Side chain by side chain: a minibinder for a Blastopirellula protein

The target was a carboxypeptidase regulatory-like domain-containing protein from Blastopirellula.

Target sequence: MARYGLLLLFSFLLTAVGCSPDGPPIAEVAGQVLLDGKPLPEAEVTFQPVSGRPSVGTTDPDGRFEVHYSATRKGALVGDHSVRISTYQAPHPIGPNGEMSSLKKEVVPHRYNRDTELTQTVESWGNNFVFELQSK

Starting binder sequence: QNPYFPYTYRETKELIEALKRMVKEAEERGDKRLAKILKIQLAEPEFDLYIMEKYGYIPPDEQEELQ

Structure prediction before any mutation:
């Protein structure tokens, strides 16, 4: 057990040091989310490629976001994506004494998350997307 | 082999549990430097686990174990 933990840490660090030239093409993606013309904070933005794992990010108070492919790799796979934007957050533990976060309500229509109609193509560079959503 | 993740769902959970145990042990000894290094190592598997659980990248047999 201890040997696996140490070896895994060492191997994990080595594999995280650099990307192989043959790794998936990943490009940085940033942008802004507006709902009814106003910045939408604390929304999770998901870029789900046709094939491969998604990249996710969360909007700041100005509704701006950057997505991450992994904890240490910014960006999303180059190619076509479906995009989901959601503010829902279930209560979850936030402290050692069983303290729970408050429920965050969904304020984004299902056509932008569960049944998303949003699509974007991620290019090798220049990926700055503004999503102008309507609550209807 | 899963082209999306370096480890399976089960392996990722086991790695996280092992790292958390090592952090706790380091903190109990007062080894703050080691505890900090180990917490940094948690970032990648915890992110991967979040993606697997939220977006359904869990093999069916492992999903039954969750229930």
């Amino acid at each position: 057990m201890a040997r696996y933990g140490l070896l895994l840490l060492f191997s994990f660090l080595l594999t995280a040091v650099g990307c192989s030239p043959d790794g998936p093409p990943i490009a940085e993606v940033a942008g802004q989310v507006l709902l009814d013309g106003k910045p939408l904070p604390e929304a999770e933005v998901t870029f789900q490629p046709v094939s491969g794992r998604p990249s996710v990010g969360t909007t700041d108070p100005d509704g701006r976001f950057e997505v991450h492919y992994s904890a240490t790799r910014k960006g999303a796979l180059v190619g076509d994506h479906s995009v989901r934007i959601s503010t829902y957050q279930a209560p979850h533990p936030i402290g050692p004494n069983g303290e729970m976060s408050s429920l965050k309500k969904e304020v984004v229509p299902h056509r932008y998350n569960r049944d998303t109609e949003l699509t974007q193509t991620v290019e090798s560079w220049g990926n700055n997307f503004v999503f102008e959503l309507q609550s209807k | 082999q899963n082209p999306y993740f370096p480890y399976t769902y089960r392996e990722t959970k086991e790695l996280i549990e092992a790292l958390k145990r090592m952090v706790k042990e380091a903190e109990e000894r007062g080894d703050k430097r080691l505890a900090k290094i180990l917490k940094i190592q948690l970032a990648e598997p915890e992110f991967d686990l979040y993606i697997m659980e939220k977006y359904g990248y869990i093999p069916p047999d492992e999903q039954e174990e969750l229930q």

Every structure and outcome here came from computer prediction, not measurement, and real binding may differ.

We began with p.Phe47Leu + p.Ile51Met, which was predicted to loosen the binder's hold greatly relative to our first reference, the starting design. In the binder's second helix, Phe47 had rested against target Val56 and the stretch from His68 to Ala71, and Ile51 against Pro54 and Val56. Both replacements were still hydrophobic, yet no reliable pose emerged. Shape probably mattered here, though we could not blame either substitution alone.

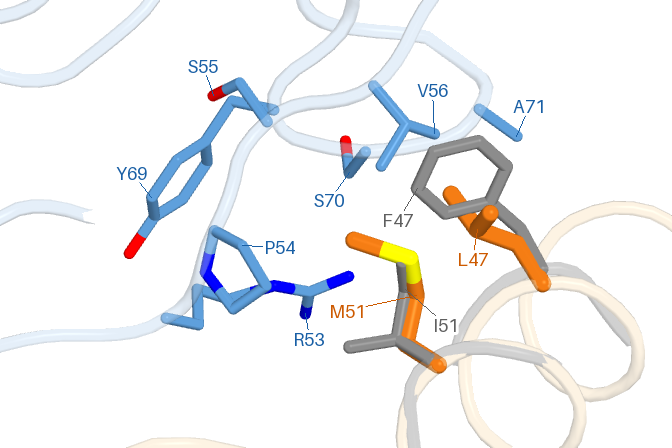
p.Phe47Leu + p.Ile51Met laid onto the earlier pose near target Pro54, Val56 and Tyr69, with old side chains gray, new ones orange and target residues blue. In every panel, a dashed line is a polar contact in that particular model; the discussion ignores those that don't recur across predictions.

Next, p.Phe5Tyr was predicted to reduce affinity sharply compared with the reference. Phe5, in the binder's opening loop, had lain against target Arg53, and aromatic rings make good partners for arginine's flat, charged end. Tyrosine added only a hydroxyl, but the complex could no longer be placed with confidence.

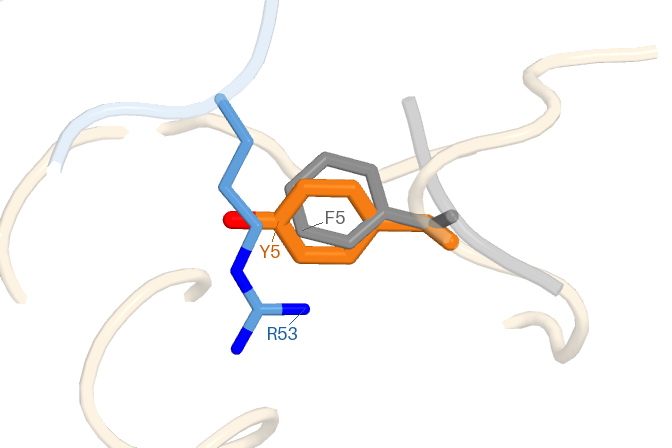
p.Phe5Tyr beside target Arg53.

For the p.Tyr55Phe + p.Pro59Ser variant, predicted affinity rose. Tyr55, in the binder's second helix, had hydrogen-bonded to target Glu44 and Thr46. Phenylalanine gave up those bonds but kept the packing on Thr46, Pro54 and Val56, suggesting that the ring was what this patch needed. Binder loop position 59 made no lasting contact before or after. The credit could not be divided, and the pair became the reference.

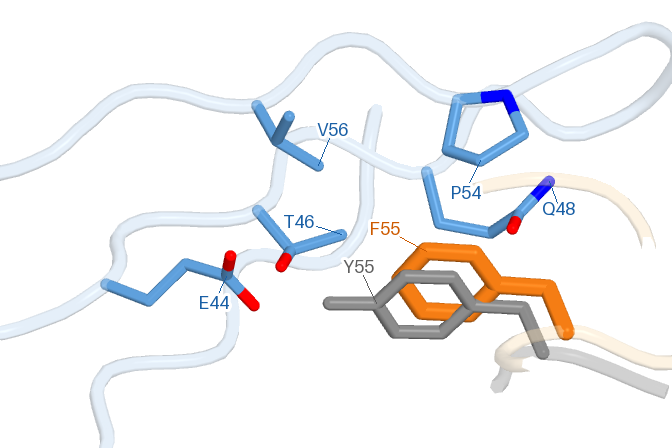
p.Tyr55Phe among target Glu44, Thr46, Pro54 and Val56.

With p.Phe47Tyr present, the modelled hold stayed about level. The new ring kept target Ser70 and Ala71 but left Val56, His68 and Tyr69. The pose shifted, binder Tyr50 lost its hydrogen bond and packing with target Glu44, and binder Ile51 came off Val56. The contacts did not explain why these losses cost so little. We kept the reference.

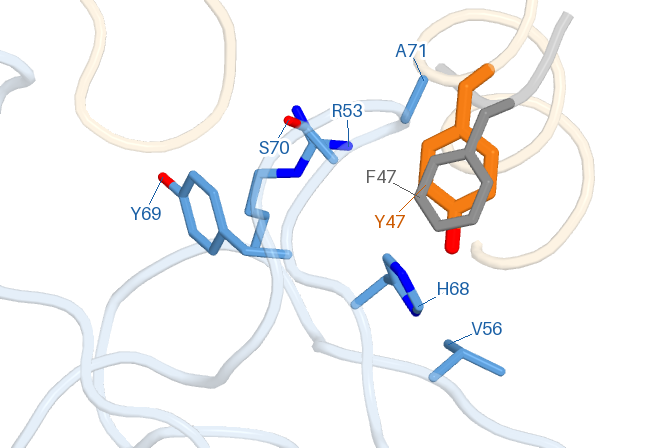
p.Phe47Tyr near target Val56 and His68 through Ala71.

At the same position, p.Phe47Gln was predicted to reduce affinity. Like tyrosine, glutamine touched only target Ser70 and Ala71. Binder Glu44 also stopped packing on Ala71 and Thr72, while binder Tyr4 gained a backbone hydrogen bond to target Arg53. A flexible amide was perhaps a poor stand-in for a broad, rigid ring.

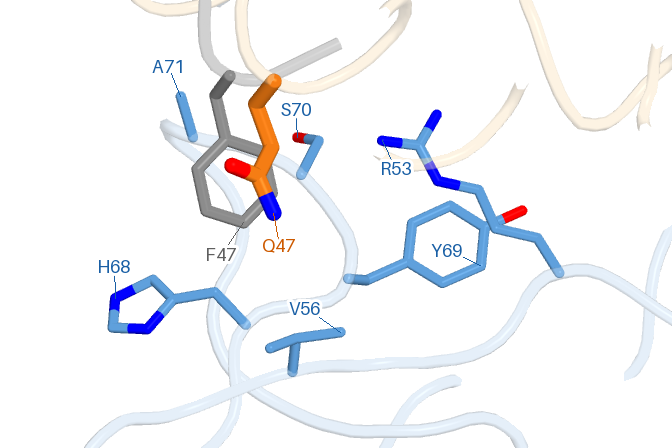
p.Phe47Gln near target Val56 and His68 through Ala71.

For p.Glu44Trp, computed affinity fell steeply. The binder's Glu44, in its second helix, had hydrogen-bonded to target Ser70 and Thr72 and nestled against Ala71 and Thr72. Tryptophan merely grazed Ala71, and the pose moved. This hydroxyl-bearing corner seemed to want a hydrogen-bond acceptor, which the bulky indole could not supply.

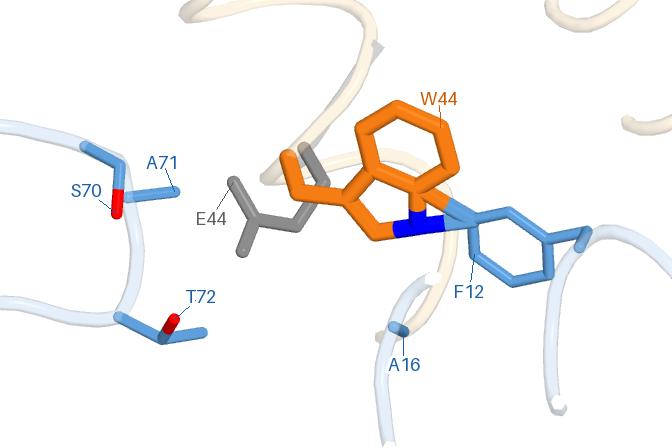
p.Glu44Trp beside target Ser70, Ala71 and Thr72.

With p.Glu11Tyr + p.Lys54Glu, the predicted hold loosened. Position 11, in the binder's first helix, went from brushing target Leu8 to no steady contact. Lys54, in its second helix, had formed a salt bridge with the target's Glu44, and the substitution put two negative charges close together. Binder Tyr50 also lost its packing there. Repulsion was the likely cause, though it was not tested alone.

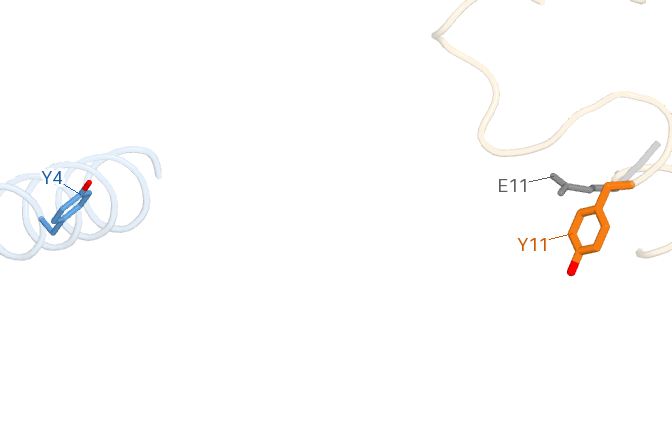
p.Glu11Tyr near the target's Tyr4.

Compared with the reference, p.Thr8Ser was predicted to preserve affinity. Neither residue at this binder loop position engaged the target steadily, so removing a methyl group apparently cost little. We did not carry it forward.

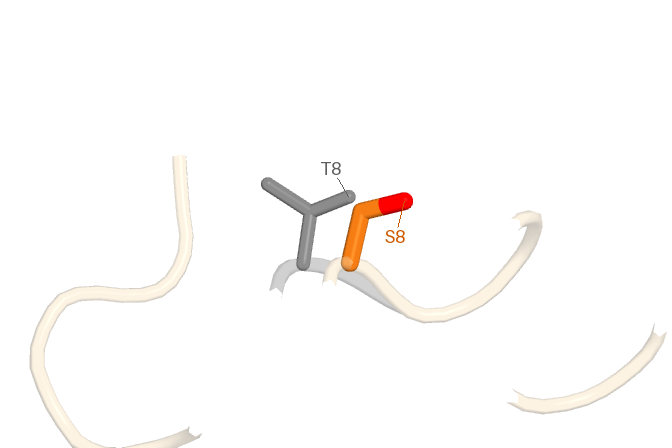
p.Thr8Ser, with no target residue close enough to draw.

For p.Phe5Leu, predicted affinity fell a long way. Leucine still packed on target Arg53, so simple contact did not account for the drop. Taken with the tyrosine round, this suggested a need for phenylalanine in particular, a flat ring with no polar tip.

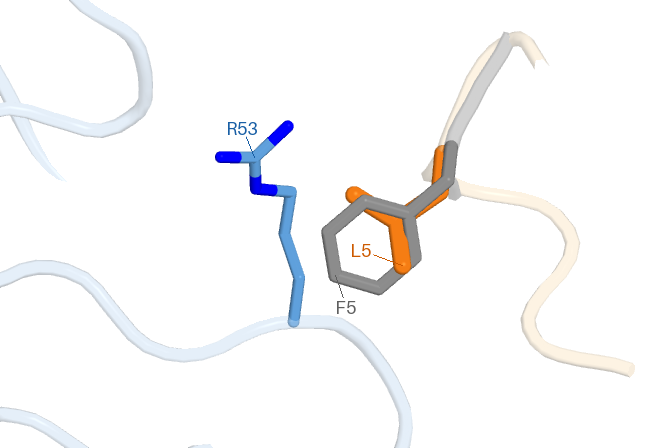
p.Phe5Leu beside target Arg53.

With p.Glu44Asp + p.Lys54His, the modelled hold loosened drastically, and no trustworthy pose remained. The shorter aspartate may have been unable to reach target Ser70 and Thr72, while histidine, mostly neutral, would poorly replace lysine's salt bridge to the target's Glu44. Either could have been responsible.

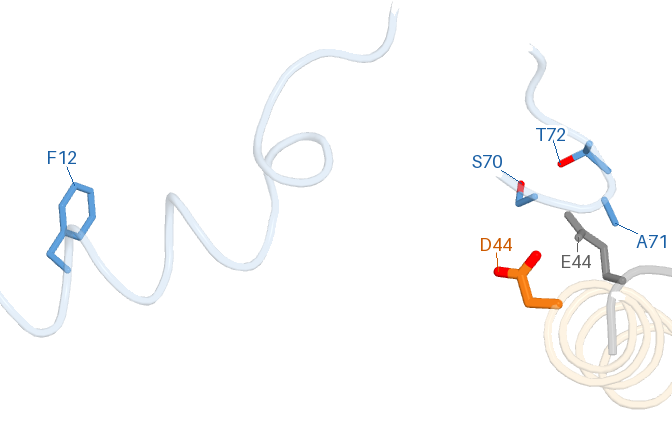
p.Glu44Asp near target Ser70, Ala71 and Thr72.

The substitution p.Tyr57Asp was predicted to reduce affinity. From the loop after the binder's second helix, Tyr57 had packed on target Pro54 and hydrogen-bonded to the backbone of Gly52. Aspartate did neither, and a new backbone hydrogen bond between binder Tyr4 and target Arg53 did not compensate. Proline pairs well with aromatic rings, which a small carboxylate probably could not imitate.

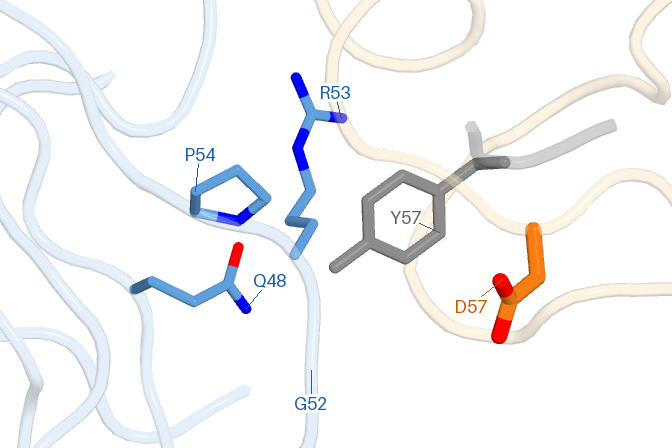
p.Tyr57Asp near target Gln48, Gly52 and Pro54.

For p.Pro45Ala, predicted affinity rose, and this variant became the reference. Neither residue had a steady target contact, but the pose shifted and binder Tyr4 gained a hydrogen bond to target Ser51. Proline lacks the backbone hydrogen that helices use for bonding, so alanine may have relaxed the binder's second helix, right beside its Glu44.

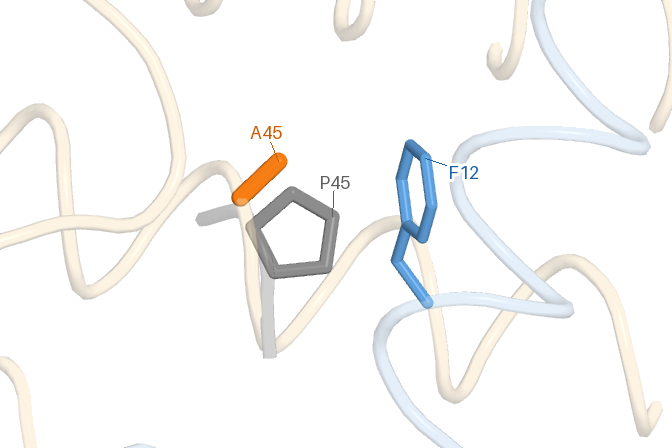
p.Pro45Ala with target Phe12 nearby.

With p.Ala18Gln + p.Gln41Leu, the predicted hold loosened. Neither binder position had a steady contact in the reference. Now Gln18, in the first helix, met target Gly5, and Leu41, in the second, met Phe12 and Leu13, while binder Leu15 also reached Phe12. But the pose moved, and binder Tyr4 lost its bond to target Ser51. Extra packing on the target's helix may have come at the expense of a better fit elsewhere.

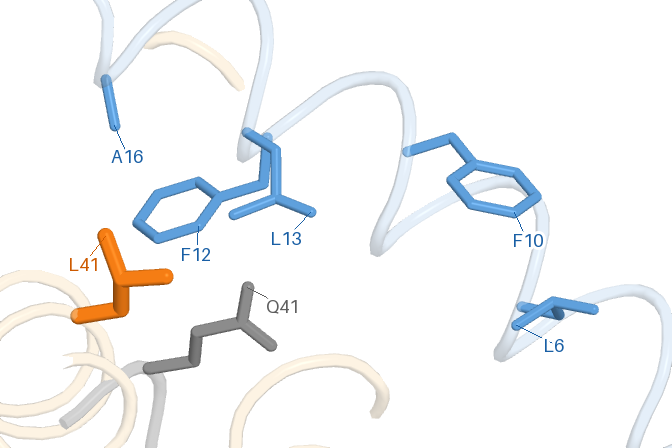
p.Gln41Leu near target Phe10, Phe12 and Leu13.

Compared with the reference, p.Tyr4His + p.Tyr50Arg was predicted to reduce affinity greatly. Tyr4, in the binder's opening loop, had hydrogen-bonded to target Ser51 and the Gly52 backbone and lain against Gly52, whereas the shorter histidine only skimmed Arg53. In the second helix, Arg50 lost tyrosine's hydrogen bond to target Glu44 and formed no salt bridge, despite its charge. The pose shifted, and the two effects could not be separated.

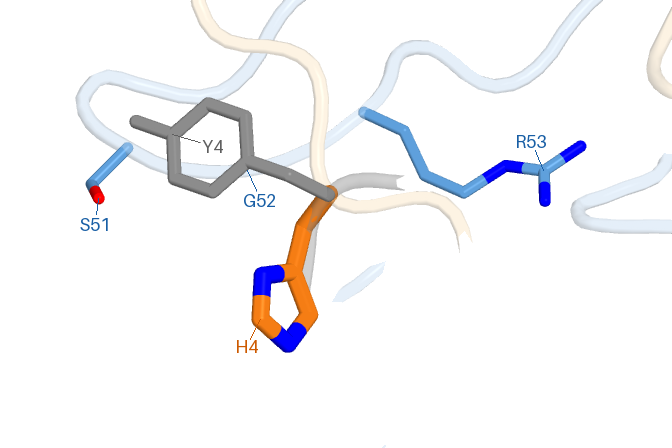
p.Tyr4His beside target Ser51, Gly52 and Arg53.

For p.Leu38Ala, computed affinity stayed level. This position in the binder's second helix had no persistent target contact either way, so leucine's bulk seemed dispensable. The reference stood.

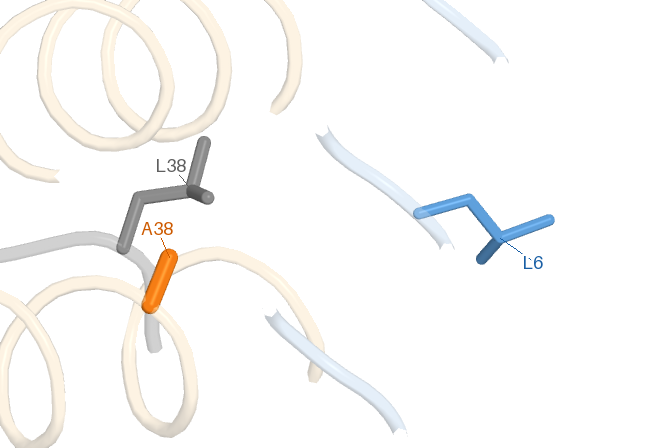
p.Leu38Ala with target Leu6 nearby.

We then revisited p.Phe47Tyr, and this time the predicted hold tightened. Again the ring kept target Ser70 and Ala71 and left Val56, His68 and Tyr69. Again binder Tyr50 lost its hydrogen bond to target Glu44, and Ile51 its contact with Val56. Now, however, binder Tyr4 gained packing on target Ser51. The only sequence difference from the earlier attempt was binder Ala45, which may have let the helix seat tyrosine better. This became the reference.

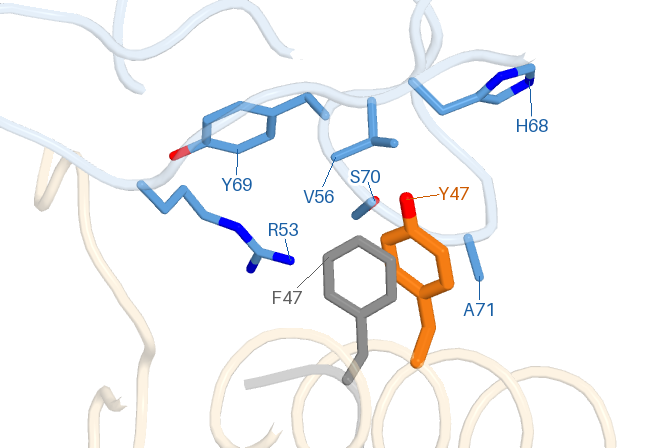
p.Phe47Tyr near target Val56 and His68 through Ala71.

The pair p.Glu11Ile + p.Ile51Leu was predicted to reduce affinity. Binder Ile11 just brushed target Leu8, where glutamate had no steady contact. Binder Ile51 had packed on target Pro54, but leucine only grazed Arg53, Pro54, Val56 and Tyr69. Binder Glu44 gained a hydrogen bond to the backbone of target Ala71, without rescuing the result. Isoleucine's branching probably fitted Pro54 better, though position 51 was never changed alone.

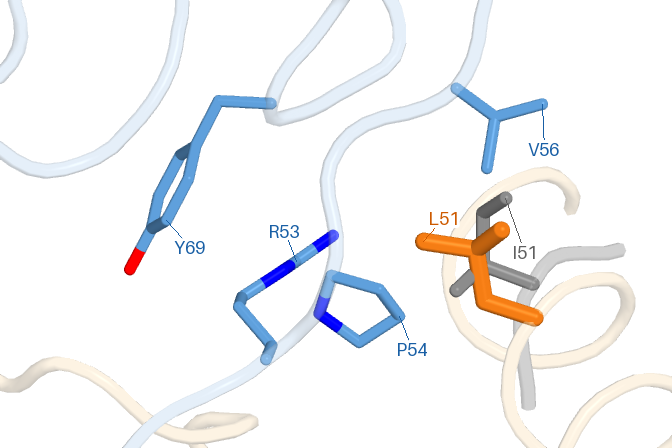
p.Ile51Leu among target Arg53, Pro54, Val56 and Tyr69.

For p.Ala18Val, predicted affinity stayed level. Alanine, in the binder's first helix, had made no steady contact, and valine only glanced off target Leu6, apparently too lightly to matter. We left it behind.

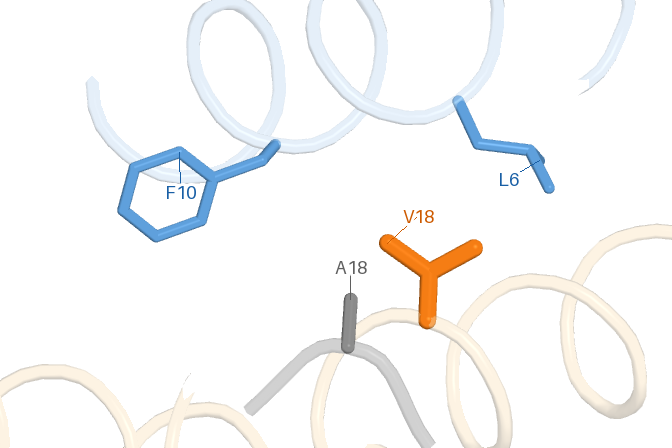
p.Ala18Val near target Leu6 and Phe10.

The best design therefore carried p.Pro45Ala + p.Phe47Tyr + p.Tyr55Phe + p.Pro59Ser. It was predicted to bind far better than the start, with a confidently modelled interface.

Final binder sequence: QNPYFPYTYRETKELIEALKRMVKEAEERGDKRLAKILKIQLAEAEYDLYIMEKFGYISPDEQEELQ

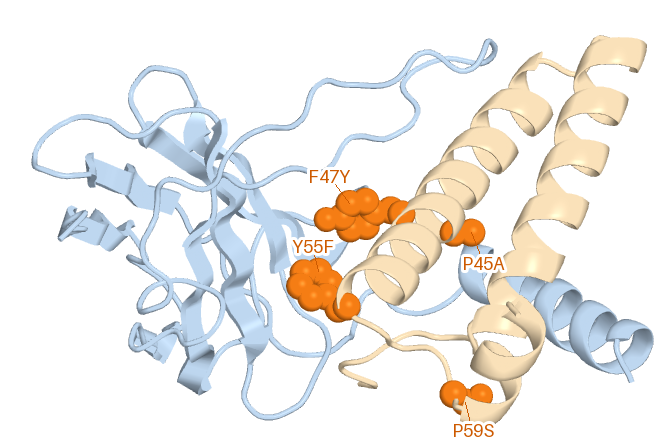
The final complex, with the target pale blue, the binder pale orange and side chains that differ from the start as orange spheres.

So what did this target want? The predictions favored aromatic rings around its loop from Ser51 to Pro54: binder Tyr4 bonding to Ser51 and Gly52, Phe5 against Arg53, and Tyr57 on Pro54. Binder Pro3 also lay against Gly52 and Leu77, and Asp48 formed a salt bridge with Arg53, though neither was varied.

Along the binder's second helix, they favored glutamate at 44 for target Ser70 and Thr72, a ring at 47 against Ser70 and Ala71, and alanine over proline at 45, with tyrosine the preferred ring once that alanine was present. On evidence from paired substitutions, they also favored isoleucine at 51 on target Pro54, lysine at 54 opposite the target's Glu44, and phenylalanine at 55 over Thr46, Pro54 and Val56.

They argued against either tested replacement of binder Phe5, against tryptophan at 44, against trading the rings at 47 or 57 for smaller polar groups, and probably against an acid at 54. Binder Tyr7 and Leu15 did rest on the target's hydrophobic helix in the final model, but variants that added contacts to that helix brought no predicted gain.